# Designing a nanobody against a Vibrio acyl-CoA synthetase

A helical tyrosine, its ring able to pack and its hydroxyl to hydrogen-bond, marks this site on a Vibrio acyl-CoA synthetase, possibly a single domain of it. The site spans that helix and a neighboring strand, and the binder is a nanobody. Nothing here was measured: structures and outcomes alike come from computation.

Target sequence: MKALITILCMFFAFTATAGERMVQNNKKLYSDTFASKEEAINAGFNMYDSLASANDNQLRWKLNPTGQSVVGHSMNVESAQVRVEEVPVSRGTVEYRAIVDVDFNYRVNEDGR

Starting nanobody: QVQLVESGGGLVQAGDSLRLSCAASGRSVSSYSTGWFRQALGKEREFVAVIIPFNGRTYYTDSVKGRFTISRDNAKNTVYLQMNSLKPEDTAVYYCARADRYDTREATELKYYDYWGQGTQVTVSS

Backbone model:
Amino acid sequence: MKALITILCMFFAFTATAGERMVQNNKKLYSDTFASKEEAINAGFNMYDSLASANDNQLRWKLNPTGQSVVGHSMNVESAQVRVEEVPVSRGTVEYRAIVDVDFNYRVNEDGR
Amino acid sequence: QVQLVESGGGLVQAGDSLRLSCAASGRSVSSYSTGWFRQALGKEREFVAVIIPFNGRTYYTDSVKGRFTISRDNAKNTVYLQMNSLKPEDTAVYYCARADRYDTREATELKYYDYWGQGTQVTVSS
Repeated sequence: MKALITILCMFFAFTATAGERMVQNNKKLYSDTFASKEEAINAGFNMYDSLASANDNQLRWKLNPTGQSVVGHSMNVESAQVRVEEVPVSRGTVEYRAIVDVDFNYRVNEDGR
Repeated sequence: QVQLVESGGGLVQAGDSLRLSCAASGRSVSSYSTGWFRQALGKEREFVAVIIPFNGRTYYTDSVKGRFTISRDNAKNTVYLQMNSLKPEDTAVYYCARADRYDTREATELKYYDYWGQGTQVTVSS
């Protein structure tokens, strides 16, 4: 029994314990638009830094895994990448915004708790 | 500016353990790559270990796999290198290094790193 549990721990890298399962998800976070590319880049890196220092409650608010019973303190960011896009705000005028592309994981309760 | 302060080096006997620390100022260690490199007398600086942003995946040079462990403590903004089963061949100056890039494919290369610590000496006697 205990030897089986030890072996199963190696196979549970991406699976939940009894009553829990691990979910992988992704989300794009958007900044406001800015007249300059530099402002958008700065906004993107501020968002990136916020993810790096966020606690579990802040991650749940920012990433909002809808329709799921997320286990407390299980939110993890796997990666975040910053990019900037042009946004036409009128004919002949573009602004810029940052996108932070976030890969993350968490555990969910299978029993609805 | 960015400061990386290494500590924990010293003289030990073969088979002993040491833990090196790399204390960083500023941005969270979770947001950038931190690597350990070493340079033995008369040799080129070589890659030892790296921990990458966020998910904290780690990579090691072959000669230290299973003996060395890199880790980080986000609350203390510090990266560690736990060195177990030390051998005389591990004798070197150990450097921590930081790279702010999030494309980690080249994280084992010297050129990848923008900031370097002063180094800490590790000497392993037989």

Numbering runs sequentially along each chain, without an antibody scheme, and all mutations are in the binder.

At the start, the binder's CDR1 loop meets the target's helix: Arg27 forms a salt bridge with target Asp49, and Ser31 contacts target Tyr48. In CDR2, Phe54 lies against the target's Tyr48, Leu51, Ala52, Val77, Ser79 and Ala80, while binder Asn55 shares a backbone hydrogen bond with target Glu78. In CDR3, Tyr102 reaches the target's Phe45, Gln81 and Val82.

## Trial 1

What does Thr104Lys/Tyr112Phe, in CDR3, do to the starting design?

The pair is predicted to be beneficial and becomes the best design so far. Thr104 had no lasting contact, whereas Lys104 lies against target Glu78, forming a salt bridge and a backbone hydrogen bond. A long, positive side chain plausibly suits this acidic spot. Position 112 stays off the interface, though its contribution cannot be separated out.

The pose also shifts. Binder Asn55 leaves Glu78, Ser31 gains a hydrogen bond to target Asp49, and Tyr102 moves along the target's strand.

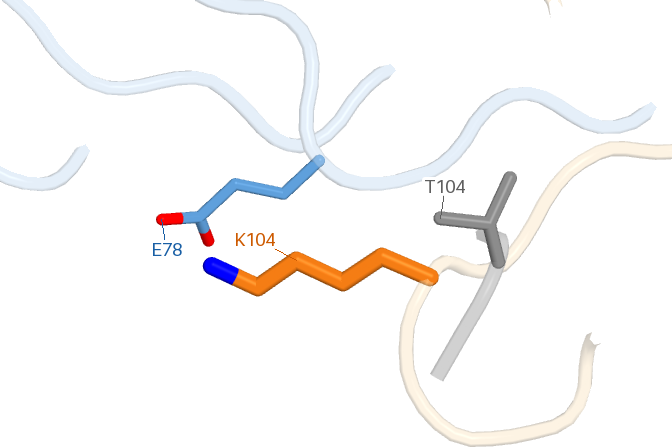
Thr104Lys beside target Glu78, with the old binder laid onto the new pose, the old side chain gray, the new one orange and target residues blue. These views use one predicted model apiece and draw its polar contacts as dashes; only those that persist from model to model count as bonds in the text.

## Trial 2

How does Tyr102Leu/Ala107Ile, also in CDR3, compare with the best design so far?

It is strongly disfavored by the calculation. Tyr102 rests on the target's Val77, Glu78 and Ser79 and shares a backbone hydrogen bond with Ala80, while Ala107 has no lasting contact. The variant cannot be placed reliably on the target, so whether the missing ring or the bulkier residue at 107 is responsible remains open.

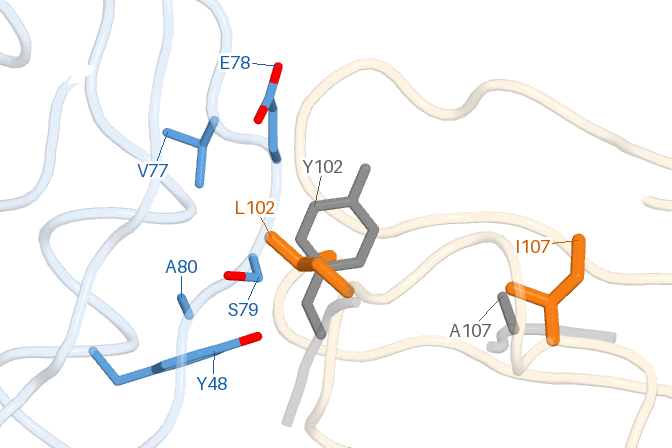
Tyr102Leu/Ala107Ile overlaid on the earlier pose, near target Tyr48 and Val77 to Ala80.

## Trial 3

What happens with Asn55Gly/Tyr102Leu?

This pair is predicted to be strongly deleterious, and no dependable pose emerges. Binder Asn55 no longer holds the target, but glycine could make CDR2 more flexible. Leucine again removes the aromatic ring lying along the target's strand, and the two effects cannot be told apart.

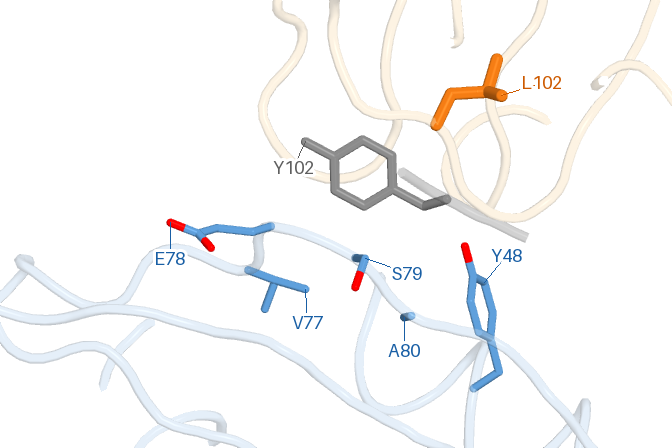
Tyr102Leu overlaid on the earlier pose, near target Tyr48 and Val77 to Ala80.

## Trial 4

How does Tyr102Leu/Thr108Ser fare?

The calculation strongly disfavors it and finds no convincing pose. Thr108 makes no lasting contact, and serine removes only a methyl group. Suspicion falls on the shared Tyr102Leu, at least in this background, although it has not been tested alone.

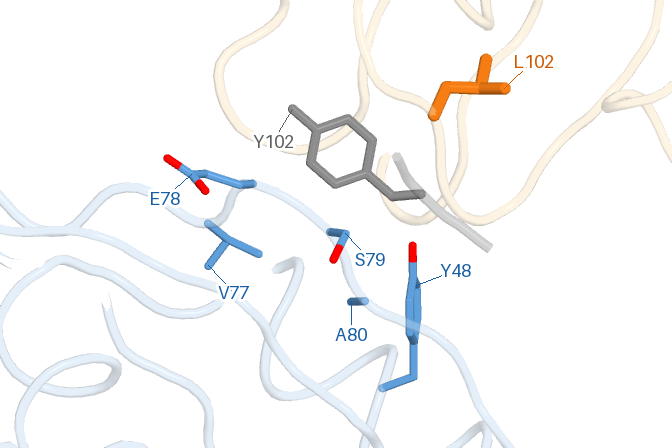
Tyr102Leu overlaid on the earlier pose, beside target Tyr48 and Val77 to Ala80.

## Trial 5

What is the effect of Tyr102Trp/Lys104Pro?

The change is predicted to be highly deleterious, leaving the pose uncertain. Tryptophan puts a larger ring against the target's strand. Proline removes the charge that pairs with target Glu78, and it has no backbone NH to donate, so it may disrupt backbone pairing too. Either mutation could be responsible.

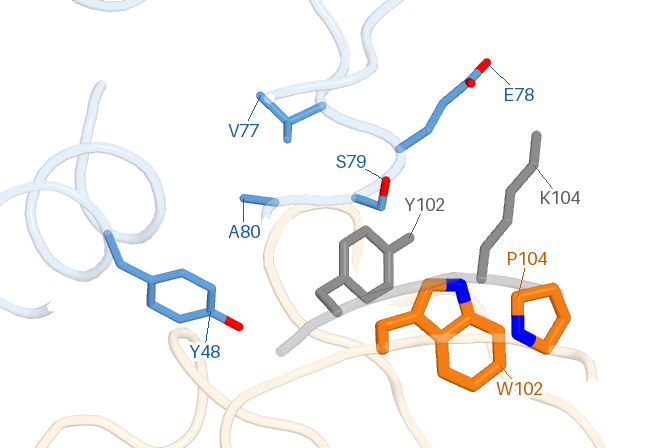
Tyr102Trp/Lys104Pro with target Tyr48 and Val77 to Ala80.

## Trial 6

What does Ser33Leu/Tyr102Leu do?

It is favored by the calculation and becomes the best design so far. Leu102 keeps the packing on the target's Val77 and Glu78 and the backbone hydrogen bond to Ala80, so the ring is dispensable here. Binder Phe54 gains a backbone hydrogen bond to target Ala52, and Lys104 gains hydrogen bonds to target Asn76 and the Val77 backbone, though its salt bridge is no longer seen. In CDR1, Ser31 loses its hydrogen bond to target Tyr48, and Tyr32 comes away from target Phe45 and Tyr48.

Position 33 has no lasting target contact before or after. Since Leu102 fared badly with other partners, Leu33 may help by repacking the binder's loops, but the contacts do not establish this.

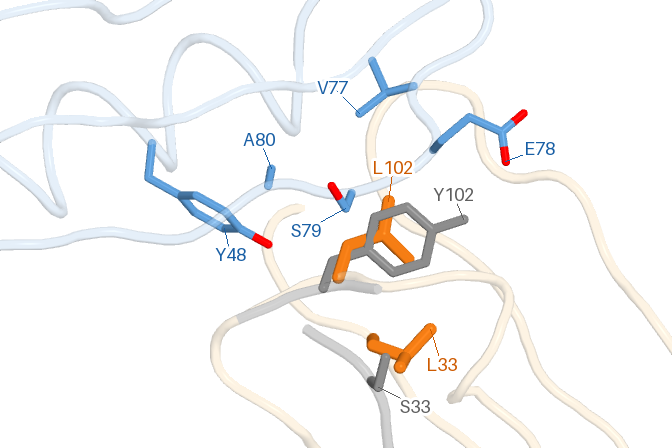
Ser33Leu/Tyr102Leu with target Tyr48 and Val77 to Ala80.

## Trial 7

How does the CDR3 pair Arg101Gln/Asp103Glu perform?

It is predicted to be strongly deleterious, with no reliable pose. Arg101 lies against target Gln81, and Asp103 against target Ser79. Glutamine removes a positive charge, while glutamate keeps a negative one but extends it, perhaps too near target Glu78. Even modest changes may upset this stretch of loop.

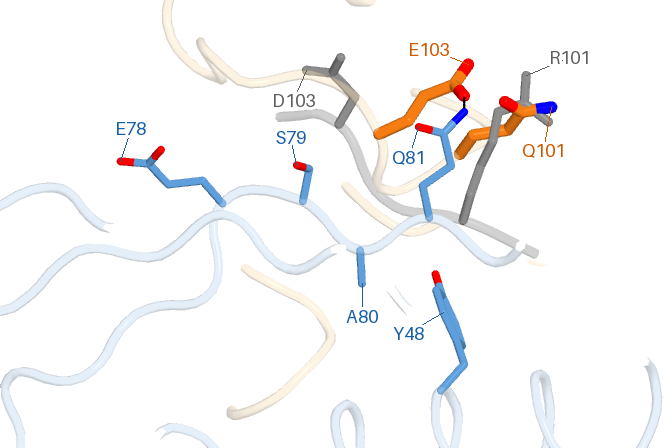
Arg101Gln/Asp103Glu with target Tyr48 and Glu78 to Gln81.

## Trial 8

What follows from Arg57His/Asp103Ala?

The pair is heavily disfavored by the calculation, which cannot settle on a pose. Arg57, in CDR2, has no lasting target contact. Alanine strips the carboxylate from the residue touching target Ser79, which might cost packing or support for the loop, but an indirect effect of His57 is also possible.

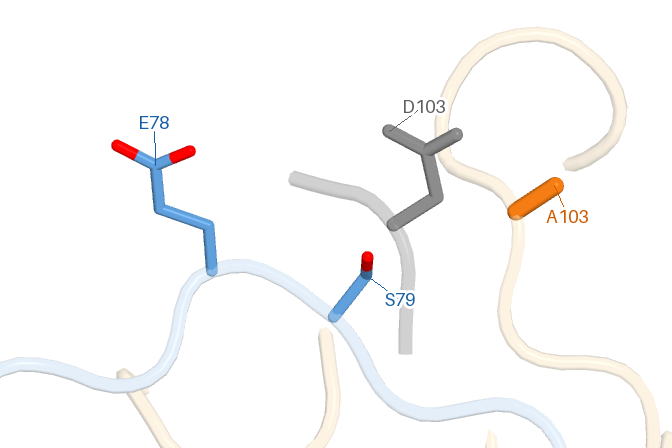
Asp103Ala beside target Glu78 and Ser79.

## Trial 9

What does Pro53Val/Phe54Asp, in CDR2, bring?

Its effect is predicted to be severely deleterious, and the pose becomes uncertain. Phe54 sits in a largely nonpolar patch formed by the target's Tyr48, Leu51, Ala52, Val77 and Ala80, probably a poor place for a small, charged aspartate. Pro53 only grazes target Tyr48 and Ala52, but replacing it may loosen the loop that presents the ring.

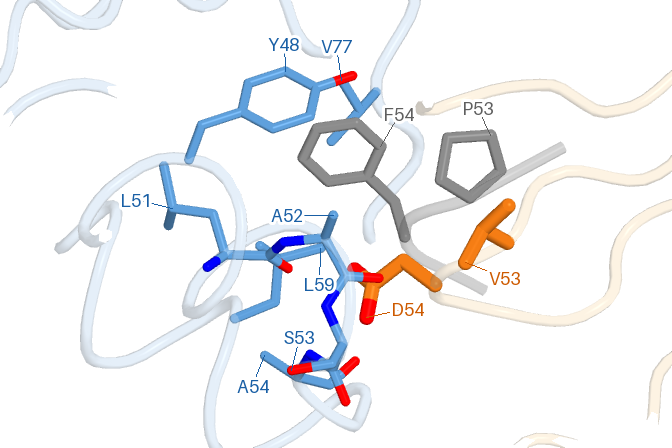
Pro53Val/Phe54Asp overlaid on the earlier pose, near target Tyr48, Leu51, Ala52 and Val77.

## Trial 10

How does Arg101Trp/Lys104Phe compare?

It is strongly disfavored by the calculation. Trp101 loses the contact that arginine made with target Gln81. Phe104 keeps the backbone hydrogen bond to target Glu78 and packs against Glu78 and Ser79, but gives up the hydrogen bonds to target Asn76 and Val77.

The pose shifts, and binder Phe54 loses its backbone bond to target Ala52. New contacts from the binder's Ser31, Asn55 and Arg57 apparently do not compensate for trading two polar, positive side chains for rings.

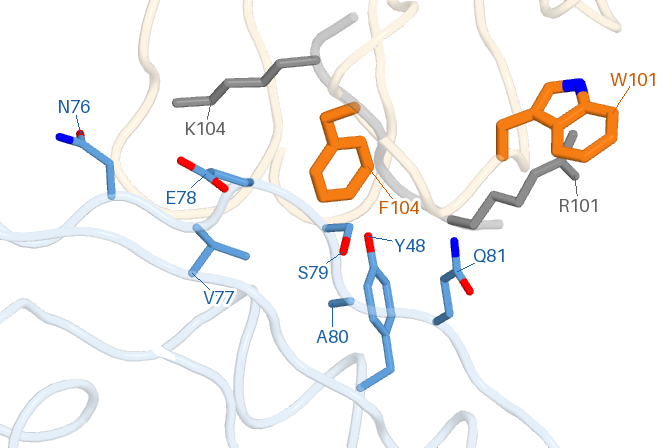
Arg101Trp/Lys104Phe with target Tyr48 and Asn76 to Gln81.

## Trial 11

What happens when two side chains trade places in Phe54Leu/Leu102Phe?

The swap is predicted to be strongly deleterious and yields no trustworthy pose. Leu54 remains hydrophobic but may cover too little of the patch between target Tyr48 and Val77. Phe102 restores a ring to a position that accommodated tyrosine earlier. That makes position 54 the likelier cause, though the background has since changed.

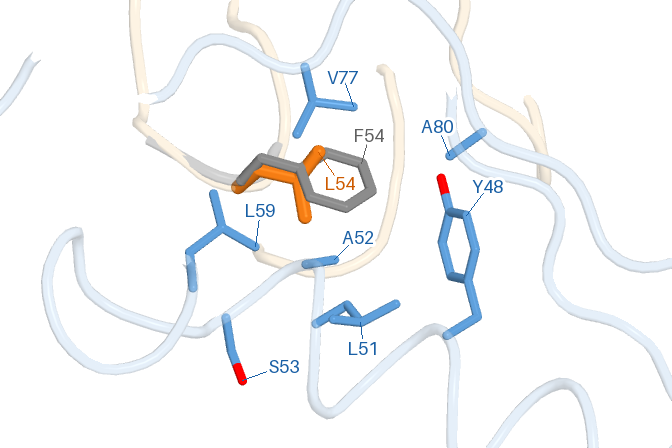
Phe54Leu overlaid on the earlier pose, near target Tyr48, Leu51, Ala52, Val77 and Ala80.

## Trial 12

What is the result of Tyr32Asn/Lys104Ser?

The calculation disfavors it by a wide margin. Ser104 hydrogen-bonds to the backbone of target Glu78 but loses lysine's packing there and its bonds to target Asn76 and Val77, presumably for lack of reach. Tyr32 only brushed target Asp49, and Asn32 has no lasting contact. Binder Arg27 also loses its salt bridge to Asp49 and its contact with target Phe45, so both CDR1 and CDR3 give ground.

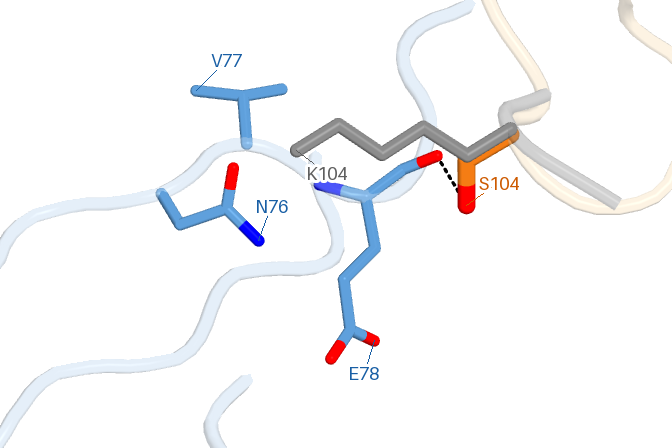
Lys104Ser beside target Asn76, Val77 and Glu78.

## Trial 13

How does Arg101Leu/Asp103Ser fare?

This pair is predicted to be highly deleterious, and its placement is unreliable. Leucine puts a nonpolar group where arginine met target Gln81, and serine shortens the side chain against target Ser79. Both charges disappear, along with any role they have in shaping CDR3.

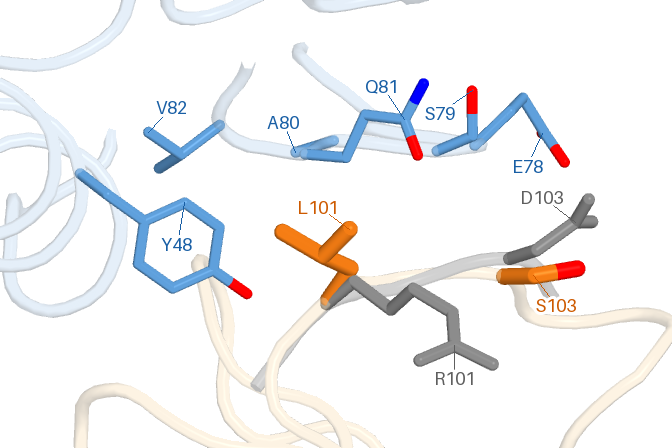
Arg101Leu/Asp103Ser overlaid on the earlier pose, near target Tyr48 and Glu78 to Val82.

## Trial 14

What does Ser31Asn/Asp103Tyr do?

It is strongly disfavored by the calculation, with no dependable pose. Ser31 touches and hydrogen-bonds to target Asp49, a close fit that the larger asparagine may spoil. Tyrosine replaces the short, acidic side chain beside target Ser79 with a bulky ring. Neither effect is isolated.

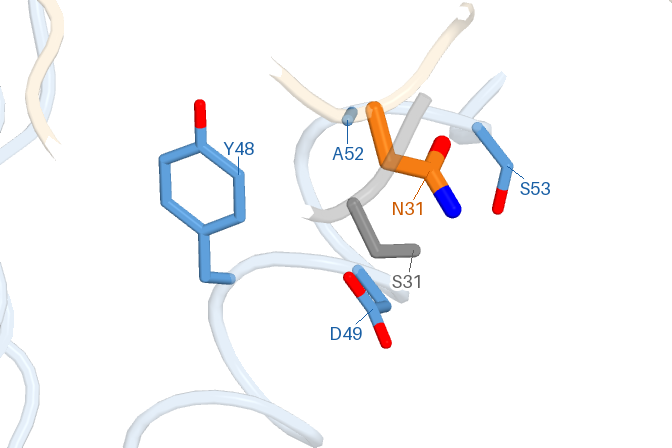
Ser31Asn with target Tyr48, Asp49, Ala52 and Ser53.

## Trial 15

What is the effect of Leu102Ile/Asp103Phe?

The mutations are predicted to be severely deleterious, leaving the pose unresolved. Isoleucine branches closer to the backbone than leucine, which could alter the fit against target Val77 and Glu78. Phe103 again removes the aspartate beside target Ser79. Smaller, longer and aromatic replacements have all fared badly, suggesting a need for aspartate's particular size and charge, although each came with another mutation.

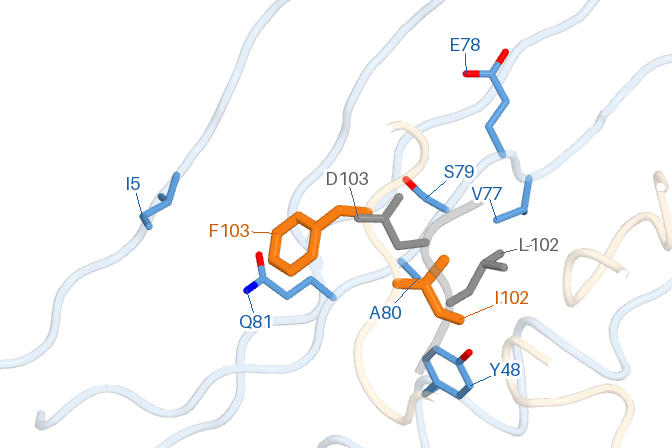
Leu102Ile/Asp103Phe with target Tyr48 and Val77 to Gln81.

## Trial 16

How does Phe54His/Arg101Glu compare?

The calculation strongly disfavors it and gives no convincing pose. Histidine keeps a ring at 54, but a smaller, more polar one that probably suits target Leu51 and Val77 less well. Glutamate reverses the charge beside target Gln81 and adds another acid near the binder's own Asp100 and Asp103.

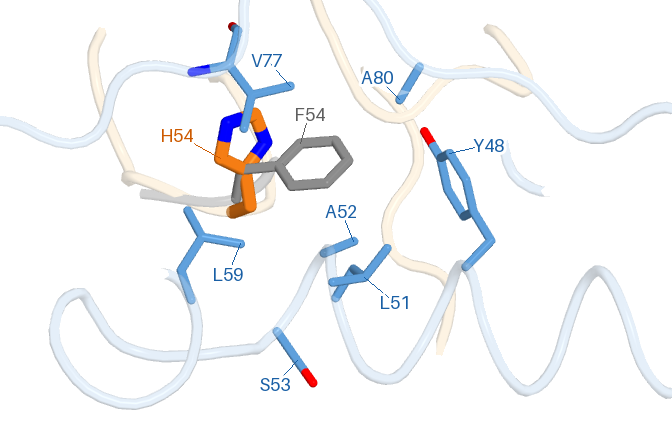
Phe54His overlaid on the earlier pose, near target Tyr48, Leu51, Ala52, Val77 and Ala80.

## Trial 17

What happens with Ala107Ile/Thr108Ser?

The pair is predicted to be beneficial and becomes the best design so far. Neither CDR3 position has a lasting target contact before or after, and the only gain is that binder Pro53 now rests against target Ala52. The contacts explain little, though a subtle change in loop shape is possible. Each mutation appeared earlier in a disfavored pair with Tyr102Leu, before Leu33 was present, so those outcomes did not rule them out.

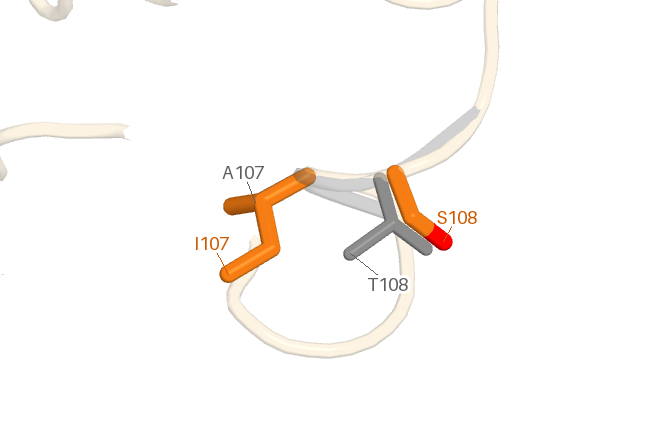
Ala107Ile/Thr108Ser, with no target residue close enough to be drawn.

## Trial 18

What does Asp100Leu/Lys104Tyr bring?

It is predicted to be strongly deleterious, and no reliable pose remains. Asp100 touches target Phe45, so leucine might seem a natural partner, but the aspartate could also be supporting the loop. Tyrosine replaces the flexible, charged lysine that hydrogen-bonds to target Asn76 and lies along Glu78. The result fits a preference for lysine at 104 without isolating it.

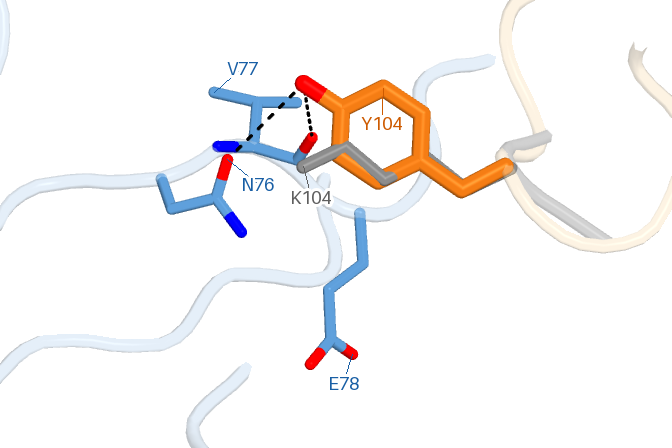
Lys104Tyr beside target Asn76, Val77 and Glu78.

## Trial 19

How does Ile52Thr/Lys111Asp perform?

The pair is heavily disfavored by the calculation, and the pose becomes uncertain. Neither Ile52 in CDR2 nor Lys111 in CDR3 has a lasting target contact, so the interface offers no direct explanation. Lost hydrophobic packing beside the Phe54 loop, or the charge reversal in CDR3, may disturb the binder's own structure.

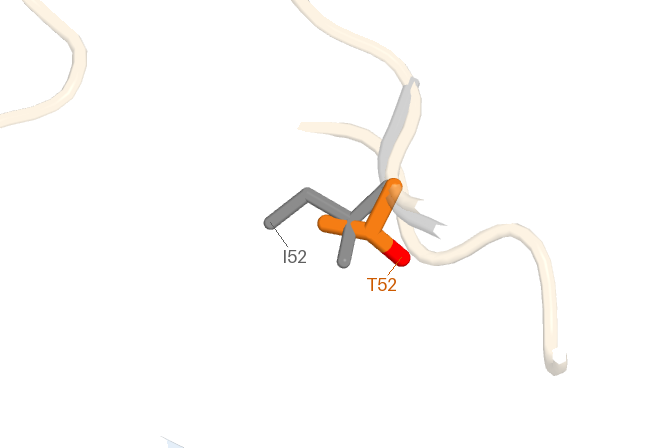
Ile52Thr overlaid on the earlier pose, with no target residue close enough to be drawn.

## The resulting design

The best design overall comes from trial 17 and carries Ser33Leu/Tyr102Leu/Thr104Lys/Ala107Ile/Thr108Ser/Tyr112Phe. The calculation strongly favors it over the start and models its interface with confidence.

Final sequence: QVQLVESGGGLVQAGDSLRLSCAASGRSVSSYLTGWFRQALGKEREFVAVIIPFNGRTYYTDSVKGRFTISRDNAKNTVYLQMNSLKPEDTAVYYCARADRLDKREISELKFYDYWGQGTQVTVSS

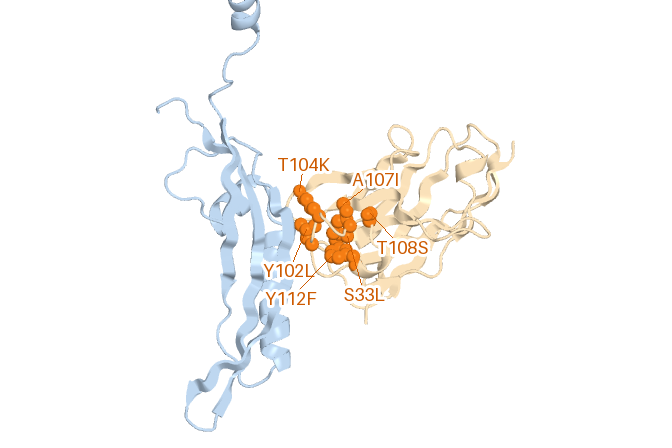
The whole final complex, with the target pale blue, the binder pale orange and the side chains that differ from the start as orange spheres.

## What this target wants from a binder

The predictions favor a large, nonpolar ring at binder position 54, where phenylalanine bridges the target's helix (Tyr48, Leu51, Ala52) and strand (Val77, Ala80). Nearby, binder Pro53 rests on target Ala52, binder Asn55 meets the target's own Asn55, and a small Ser31 touches target Asp49.

They also favor CDR3 running along the target's strand, with backbone hydrogen bonds from position 102 to target Ala80 and from 104 to target Glu78. Leucine suits 102 when accompanied by Leu33, and a long, positive lysine at 104 reaches target Asn76. Around them, binder Asp100, Arg101 and Asp103 are best kept, meeting the target's Phe45, Gln81 and Ser79 respectively.

The predictions argue against smaller or polar residues at 54, rings or short side chains at 104, and replacements at 101 or 103. Because every trial pairs two mutations, these preferences are inferences. Positions away from the interface also need care, since changes there accompany both predicted gains and large predicted losses.